# Reading a nanobody interface on a bacterial SH3 domain-containing protein

A surface that mixes aromatic rings with acidic side chains poses a chemical problem. Rings offer nonpolar faces to cover, but a carboxylate that loses its water needs a hydrogen-bond donor in exchange. The site considered here, on an SH3 domain-containing protein from Enterobacterales, presented both: tryptophans on its strands, and tyrosines and acidic residues in its loops. Every structure and binding outcome below was predicted by computation, and none was measured.

The target sequence: MRKGIVIHDYVSAYPNPIKLQAGDIVSISHSDIEYPYWIWTTNSLNVSGWVPQQILDLIYPDNAICKEDYTAHELTVKAGEYLYLDRVLNGWYWAYKDSGEAGWMPQEYIDSKMP

The starting binder, a 126-residue nanobody: QVQLQESGGGLVQAGGSLRLSCAASGSISSFFFIGWYRQAPGKEREFVAGIYSNGGTYYADSVKGRFTISRDNAKNTVYLQMNSLKPEDTAVYYCAVKAQPSLGTRSTDVSARDYWGQGTQVTVSS

This is the structural model for those sequences.
Amino acid sequence: MRKGIVIHDYVSAYPNPIKLQAGDIVSISHSDIEYPYWIWTTNSLNVSGWVPQQILDLIYPDNAICKEDYTAHELTVKAGEYLYLDRVLNGWYWAYKDSGEAGWMPQEYIDSKMP
Amino acid sequence: QVQLQESGGGLVQAGGSLRLSCAASGSISSFFFIGWYRQAPGKEREFVAGIYSNGGTYYADSVKGRFTISRDNAKNTVYLQMNSLKPEDTAVYYCAVKAQPSLGTRSTDVSARDYWGQGTQVTVSS
């Protein structure tokens, strides 16, 4: 797992991120192009958030089936903090703090060129 | 603390044009998204147009082809060029900033903006 350094403070503003389990049937919005390849999605608890299209099987016209467990949880970090980088989807890293907390970070806020 | 000040509103006849300005106290190139929102009498505030830090733009369907958003980073100012104005465009126009991207909000959401201007009135007469 590659290390990166946070180059810009990031504060998560959403204490209740959308959560999905594989097999969940969800509602999706057709008007959503604001985040390329992210789908605005609403779960059965009426919580909404951006979900990568790669983990959704779209069902015409307004539904999808979730292919894997997912959360839109974001990390809160300070510049200079190190993170372990797992995967990147559509401009965002899924990353881990030293504590083991995992979450999303905008790719542009992390320098991944580490020795 | 970011301060936003709108200007350029006024009274105009239908079919006319106006250019709104939103001057920011901080560098606009550092904000994820700057948008224009409007509120007509008795209605909820709604999204009009916005510009991302990377230069990409997004428009409400009701204004596509008539309104153009742009920015001047050296002046820390965002502009809304409004052409072919209709009486339905009558509203108080607000600029607002979302400082950082988030997986929990959309550009059209009113409730998750970090900073708001005080608004400028646009009135389009028939």

Numbering runs sequentially along each chain and follows no antibody scheme.

In the starting model, the binder's third complementarity-determining region (CDR3) made most of the contacts, with Leu103 lying among target Trp38, Trp50, Trp92 and Trp104. Binder Phe32 in CDR1 touched target Tyr35, while Tyr52 and Tyr58 in CDR2 met target Glu34 and Ile33, respectively. Each candidate was made from, and compared with, the best design so far, called the incumbent. Substitutions always refer to the binder.

## Candidate 1

Editing the binder by Pro101Leu/Leu103Phe was predicted to make it bind far less strongly. In CDR3, Pro101 had rested against target Trp92 and Pro106, and Leu103 had combined tryptophan packing with backbone hydrogen bonds to target Trp50 and Glu74. No reliable pose emerged. Losing proline's rigidity or crowding the tryptophans with a ring could each have been responsible.

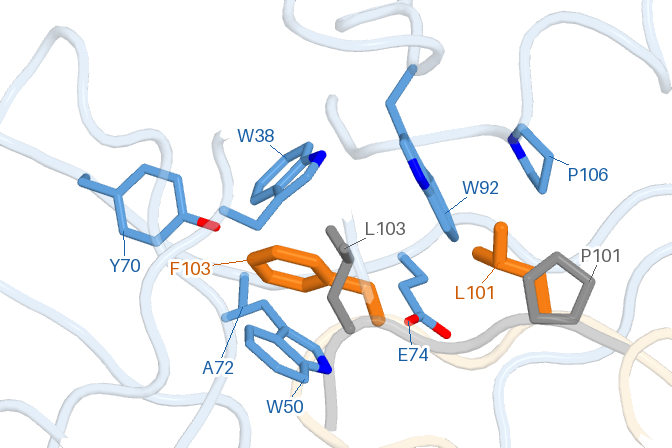
Pro101Leu/Leu103Phe laid onto the earlier pose near target Trp38, Trp50 and Trp92, with old side chains gray, new ones orange and target residues blue. Each close-up shows one of several predicted models, with close polar atoms joined by dashes; some don't hold up in repeat predictions, and the text doesn't count them.

## Candidate 2

Benchmarked against the incumbent, Thr105Ser ranked about equally for predicted binding. Serine kept this CDR3 position's packing against target Tyr14 and its backbone hydrogen bond to target Trp50, so threonine's methyl group appeared dispensable. Ties were not carried forward.

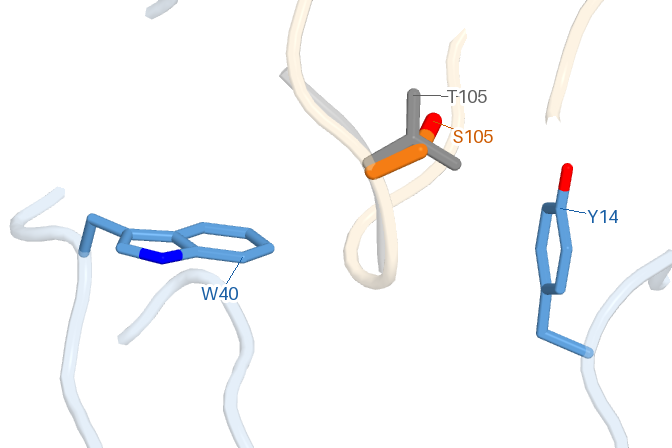
Thr105Ser beside target Tyr14 and Trp40.

## Candidate 3

The predicted affinity of Lys98Tyr/Gln100Tyr/Gly104Trp/Ser107Asn was severely compromised. Within CDR3, Lys98 and Ser107 had lacked stable contacts, Gln100 had hydrogen-bonded to the backbone of target Asp9 and Val11, and Gly104 had grazed target Tyr14, Trp40, Trp50 and Glu74. The candidate could not be placed with confidence. Several new rings may have overloaded the loop, but no single substitution could be blamed.

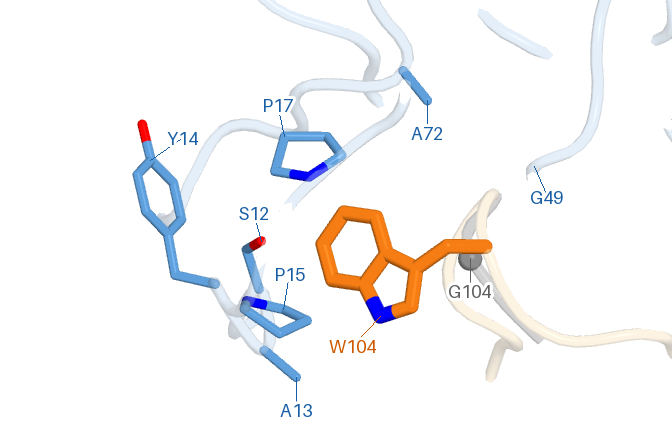
Gly104Trp near target Tyr14, Pro17 and Ala72.

## Candidate 4

When Gln100Asn/Gly104Phe was set against the incumbent, its computed binding was far inferior. No dependable pose was found. Asparagine offered glutamine's amide with a shorter reach toward the target backbone, while phenylalanine added a ring where there had been no side chain; their effects could not be separated.

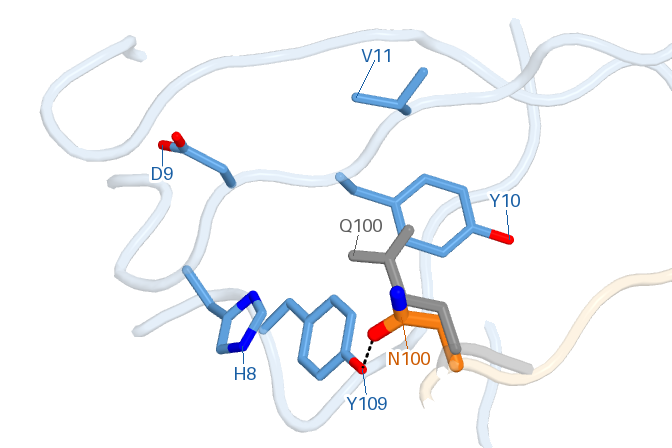
Gln100Asn near target Asp9, Tyr10, Val11 and Tyr109.

## Candidate 5

With Gln100Arg/Gly104Ala/Thr105Gly/Ser107Tyr, the binder was expected to bind much less strongly. Its position on the target was uncertain. Gln100 and Thr105, which had packed against target Tyr10 and Tyr14 respectively, were both replaced, and the new glycine may have loosened the loop. The starting design remained the incumbent.

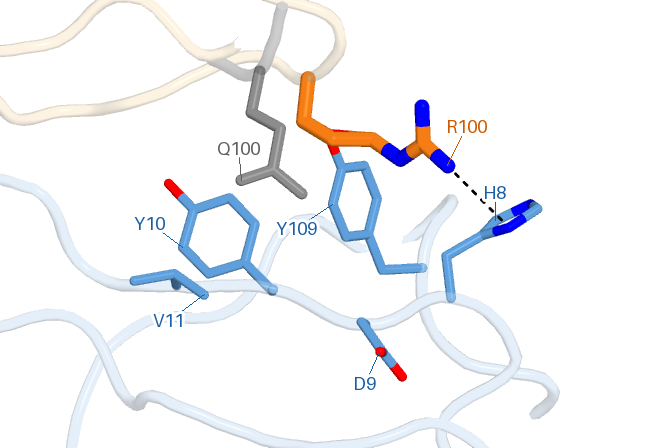
Gln100Arg near target Asp9, Tyr10, Val11 and Tyr109.

## Candidate 6

Compared with the incumbent, Asn54Ser/Gly104Asn ranked higher for predicted binding. In CDR2, Asn54 had held no lasting contact, whereas Ser54 hydrogen-bonded to target Glu34. In CDR3, Asn104 went beyond glycine's glancing contacts, packing against target Tyr14 and Pro17 and hydrogen-bonding to target Glu74 and the Ala72 backbone.

Binder Lys98 also gained a hydrogen bond to target Tyr14 and binder Leu103 reached target Tyr35, although binder Gln100 lost its bond to target Asp9. Small donors plausibly suited these acidic surroundings, but the credit belonged to the pair. This became the incumbent.

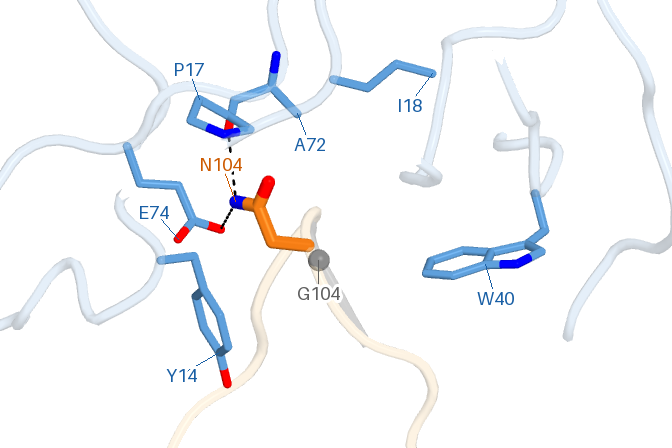
Gly104Asn among target Tyr14, Pro17, Ala72 and Glu74.

## Candidate 7

Predicted affinity for Pro101Ile/Arg106Tyr fell sharply. Ile101 kept proline's contacts and added target Tyr35, while Tyr106 retained target Trp40 but lost arginine's packing on target His30. Further contacts appeared elsewhere, so the contacts explained the drop poorly. Proline's backbone restraint, or the attraction between arginine's charge and an aromatic face, may have mattered.

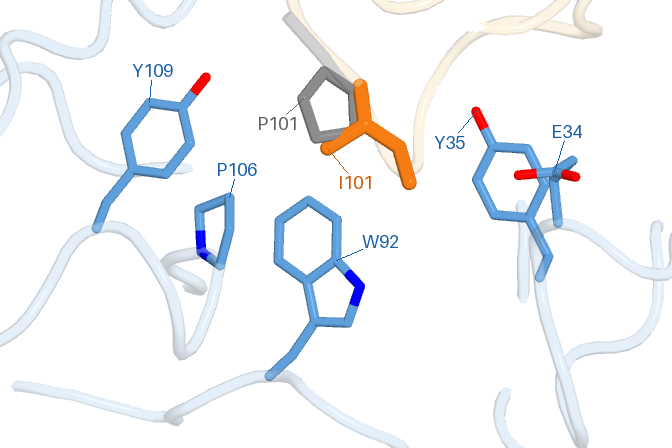
Pro101Ile near target Tyr35, Trp92 and Pro106.

## Candidate 8

Set against the incumbent, Gln100His was indistinguishable in computed binding. Histidine still packed on target Tyr10 and Tyr109, and exchanged glutamine's hydrogen bond to the target Val11 backbone for one to target Tyr109. The position evidently tolerated another polar side chain of similar reach. Gln100 was retained.

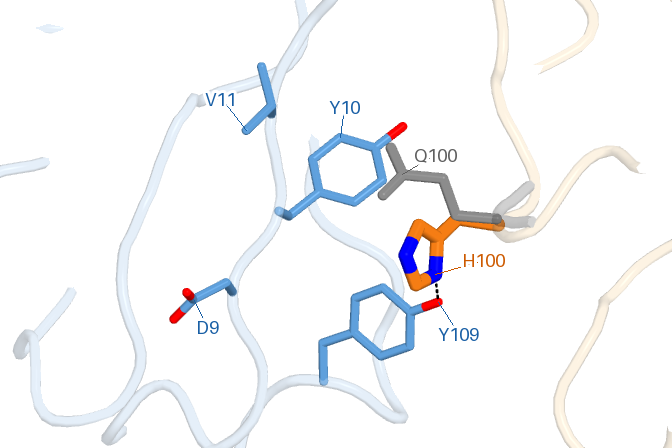
Gln100His beside target Tyr10, Val11 and Tyr109.

## Candidate 9

Edited by Tyr58Phe, the binder was predicted to bind about as strongly. This CDR2 tyrosine had touched target Ile33 at the start, but in the incumbent it made no persistent contact, and neither did phenylalanine. Its hydroxyl apparently contributed little, and the substitution was set aside.

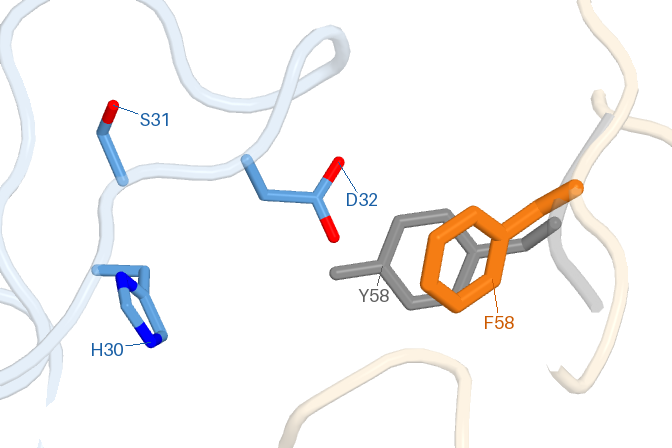
Tyr58Phe near target His30, Ser31 and Asp32.

## Candidate 10

Benchmarked against the incumbent, Gly56Asn ranked higher for predicted binding. Glycine had made no stable contact from this CDR2 position, whereas asparagine hydrogen-bonded to target Glu34, already the partner of binder Ser54. A carboxylate can accept from several donors at once, which probably explained the gain. Because the substitution came alone, it could be credited, and it was carried forward.

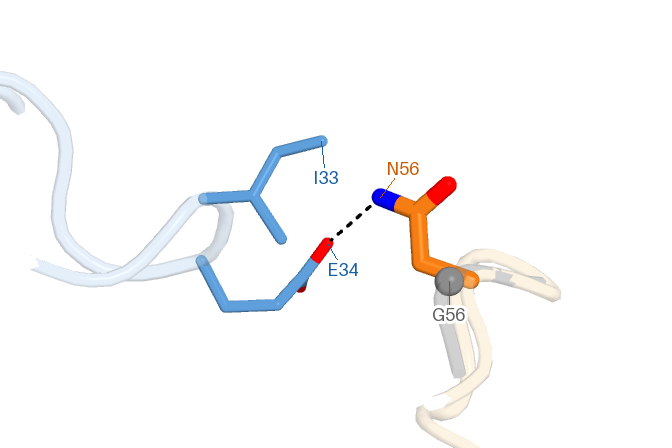
Gly56Asn beside target Ile33 and Glu34.

## Candidate 11

Predicted affinity for Ser54Asn/Asn104Gly was compromised. Restoring these starting residues removed the hydrogen bond from position 54 to target Glu34 and those from position 104 to target Ala72 and Glu74. Binder Asn56 also let go of target Glu34, and new bonds to that glutamate from binder Tyr52 and Ser107 apparently did not compensate. Ser54 and Asn104 stayed, their individual contributions still unresolved.

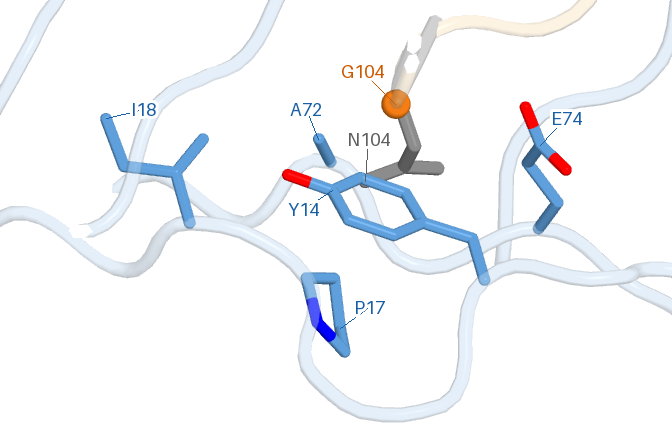
Asn104Gly near target Tyr14, Pro17, Ala72 and Glu74.

## Candidate 12

Against the incumbent, the modelled binding of Ala99Gly/Leu103Ile/Asn104Arg/Thr105Trp was far inferior. No trustworthy pose resulted. Ala99 had only brushed target Tyr109, but the other residues had formed a continuous CDR3 stretch bonded to target Trp50 and Glu74. Branching nearer the backbone at 103, with much larger neighbours, may have disturbed that fit.

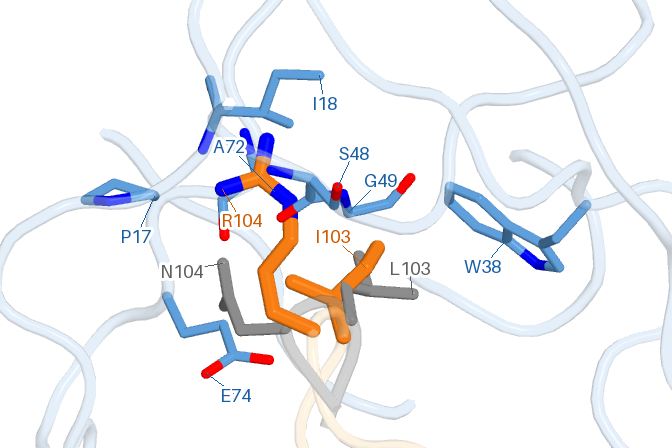
Leu103Ile/Asn104Arg laid onto the earlier pose near target Trp38, Ala72 and Glu74.

## Candidate 13

Carrying Arg113Met, the binder was expected to bind just as strongly. Neither side chain engaged the target consistently from this end of CDR3, suggesting that the charge mattered little. Binder Ala112 lost its packing on target Tyr14 without evident cost. The incumbent stood.

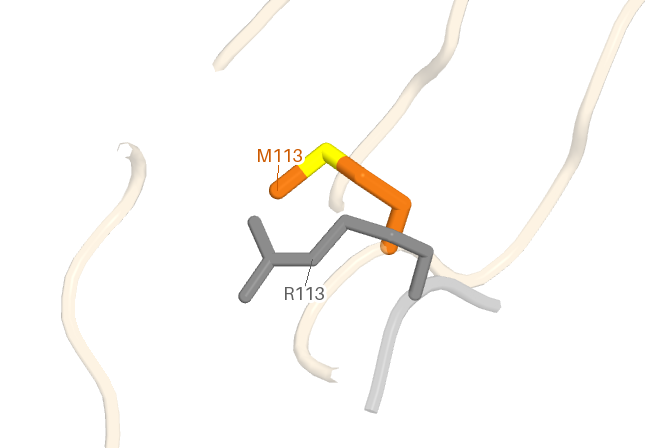
Arg113Met, with no target residue close enough to be drawn.

## Candidate 14

Beside the incumbent, Asn56Met/Ser102Ile/Leu103Ala/Asp109Tyr ranked far lower for predicted binding. Binder Asn56 and Ser102 had hydrogen-bonded to target Glu34 and Glu74, respectively, and binder Asp109 had only skimmed target Trp40. The model settled on no convincing pose. Replacing donors with nonpolar groups while truncating Leu103 plausibly cost both polar bonding and aromatic packing.

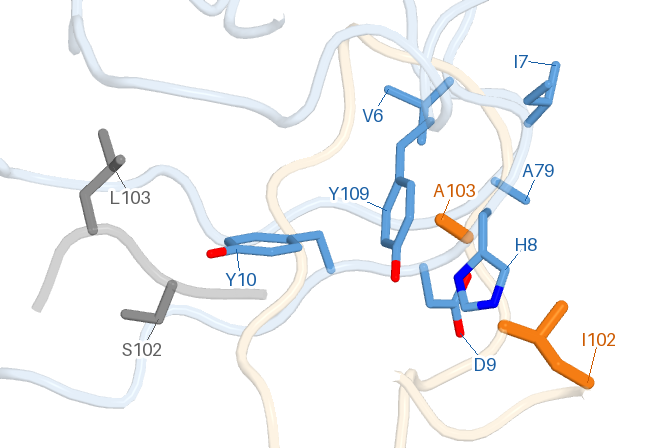
Ser102Ile/Leu103Ala laid onto the earlier pose, with target Asp9, Tyr10 and Tyr109 drawn.

## Candidate 15

The predicted affinity of Ser53Gly/Tyr58Asn/Lys98Arg/Ala99Lys was improved. In CDR2, position 53 stayed out of regular contact and Asn58 only grazed target Asp32. In CDR3, Arg98 kept lysine's hydrogen bond to target Tyr14, and Lys99, like alanine, scarcely met target Tyr109.

The clearer changes lay elsewhere. Binder Phe32 packed on target Glu34, Gln100 regained the target Asp9 backbone, and Ser107 bonded to target Asp32, while binder Arg106 and Ala112 lost packing on target Trp50 and Tyr14. The loops may have settled differently, or added positive charge may have suited the acidic site. All four substitutions entered the incumbent, none individually credited.

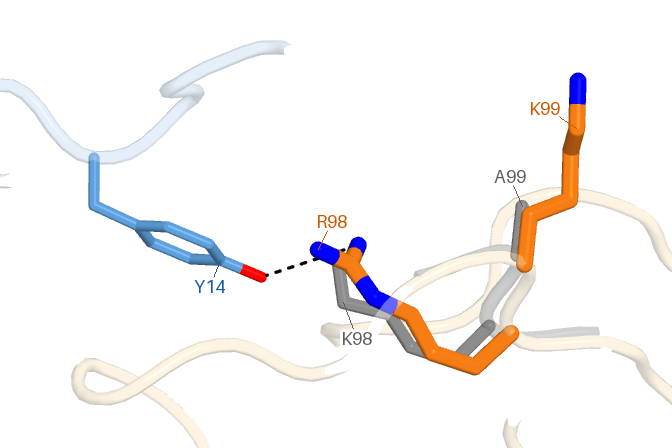
Lys98Arg/Ala99Lys near target Tyr14.

## Candidate 16

Set against the incumbent, Phe32Trp/Leu103Val/Arg106Ala/Ala112Glu was far inferior in predicted binding. Val103 kept the backbone hydrogen bonds but no longer packed on target Tyr35 or Trp50, touching target Ala72 and Glu74 instead. Ala106 gave up arginine's packing on target His30 and Trp40. Binder Trp32 lost target Glu34, while Glu112 gained target Tyr14. Thinner coverage of the aromatic surface was a plausible cause, though not an isolated one.

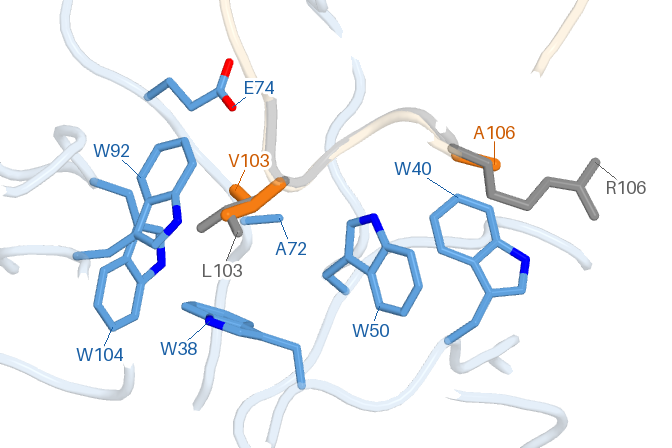
Leu103Val/Arg106Ala among target Trp38, Trp40, Trp50, Trp92 and Trp104.

## Candidate 17

With Ser107Phe, the binder was predicted to bind about as strongly. Phenylalanine surrendered this CDR3 serine's hydrogen bond to target Asp32 and made only slight contact there. Binder Tyr52 and Ala112 gained packing while Phe32 lost some, so the bond was apparently either minor or offset. Serine was kept.

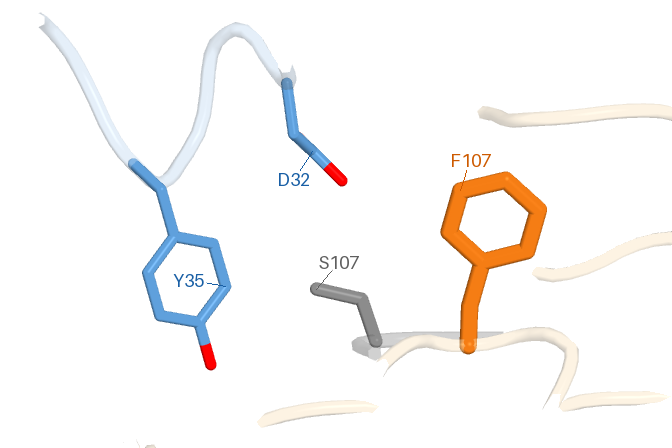
Ser107Phe near target Asp32 and Tyr35.

## Candidate 18

Benchmarked against the incumbent, Tyr52Arg/Gln100Thr/Ser102Asp/Asn104Arg ranked much lower for predicted binding. Every replaced residue had made a hydrogen bond: Tyr52 to target Asp32, Gln100 to the target backbone, and Ser102 and Asn104 to target Glu74. No credible pose remained. Asp102 would have brought like charge toward that glutamate, one possible cause among several.

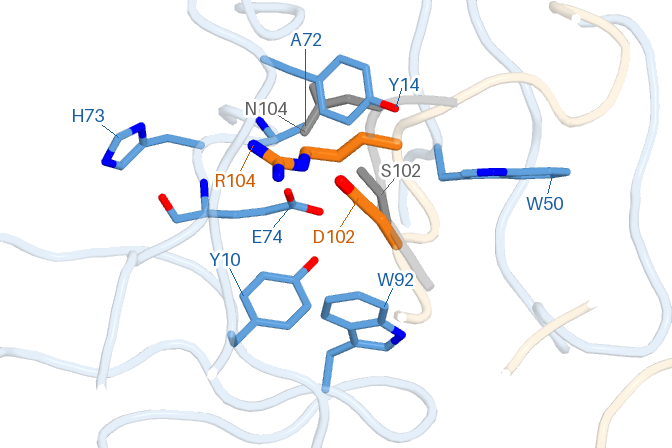
Ser102Asp/Asn104Arg laid onto the earlier pose near target Tyr14, Trp50 and Glu74.

## The resulting design

Candidate 15 was the best overall, carrying Ser53Gly/Asn54Ser/Gly56Asn/Tyr58Asn/Lys98Arg/Ala99Lys/Gly104Asn. Its interface was modelled with confidence, and its predicted binding was far better than the starting design's.

Its sequence: QVQLQESGGGLVQAGGSLRLSCAASGSISSFFFIGWYRQAPGKEREFVAGIYGSGNTNYADSVKGRFTISRDNAKNTVYLQMNSLKPEDTAVYYCAVRKQPSLNTRSTDVSARDYWGQGTQVTVSS

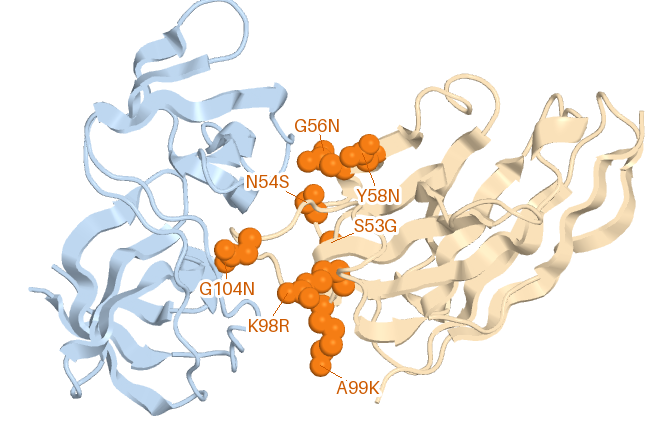
The final complex, with the target pale blue, the binder pale orange and side chains that differ from the start as orange spheres.

## What this target wants from a binder

The predictions favored a CDR3 that covered the aromatic surface, with binder Leu103 among the target tryptophans and its backbone paired with target Trp50. Binder Pro101 lay against target Trp92, and Arg106 against target His30 and Trp40. Every candidate that replaced one of these three fared far worse, although always with other substitutions present.

Around this core, the predictions favored small, neutral hydrogen-bond donors facing the target's acids: binder Ser54 and Asn56 for target Glu34, and binder Ser102 and Asn104 for target Glu74. Only Asn56 showed its benefit in isolation. Binder position 100 accepted glutamine or histidine against target Tyr10 and Tyr109, position 105 accepted threonine or serine, and 98 bonded to target Tyr14 as lysine or arginine. The single substitutions tried at 58, 107 and 113 made little difference.

The predictions disfavored combinations that resized or reshaped Leu103, put nonpolar or acidic groups at 102, or gave 104 an aromatic ring, arginine or even alanine. Their preference was for keeping the aromatic packing intact and supplying well-placed donors to the carboxylates around it.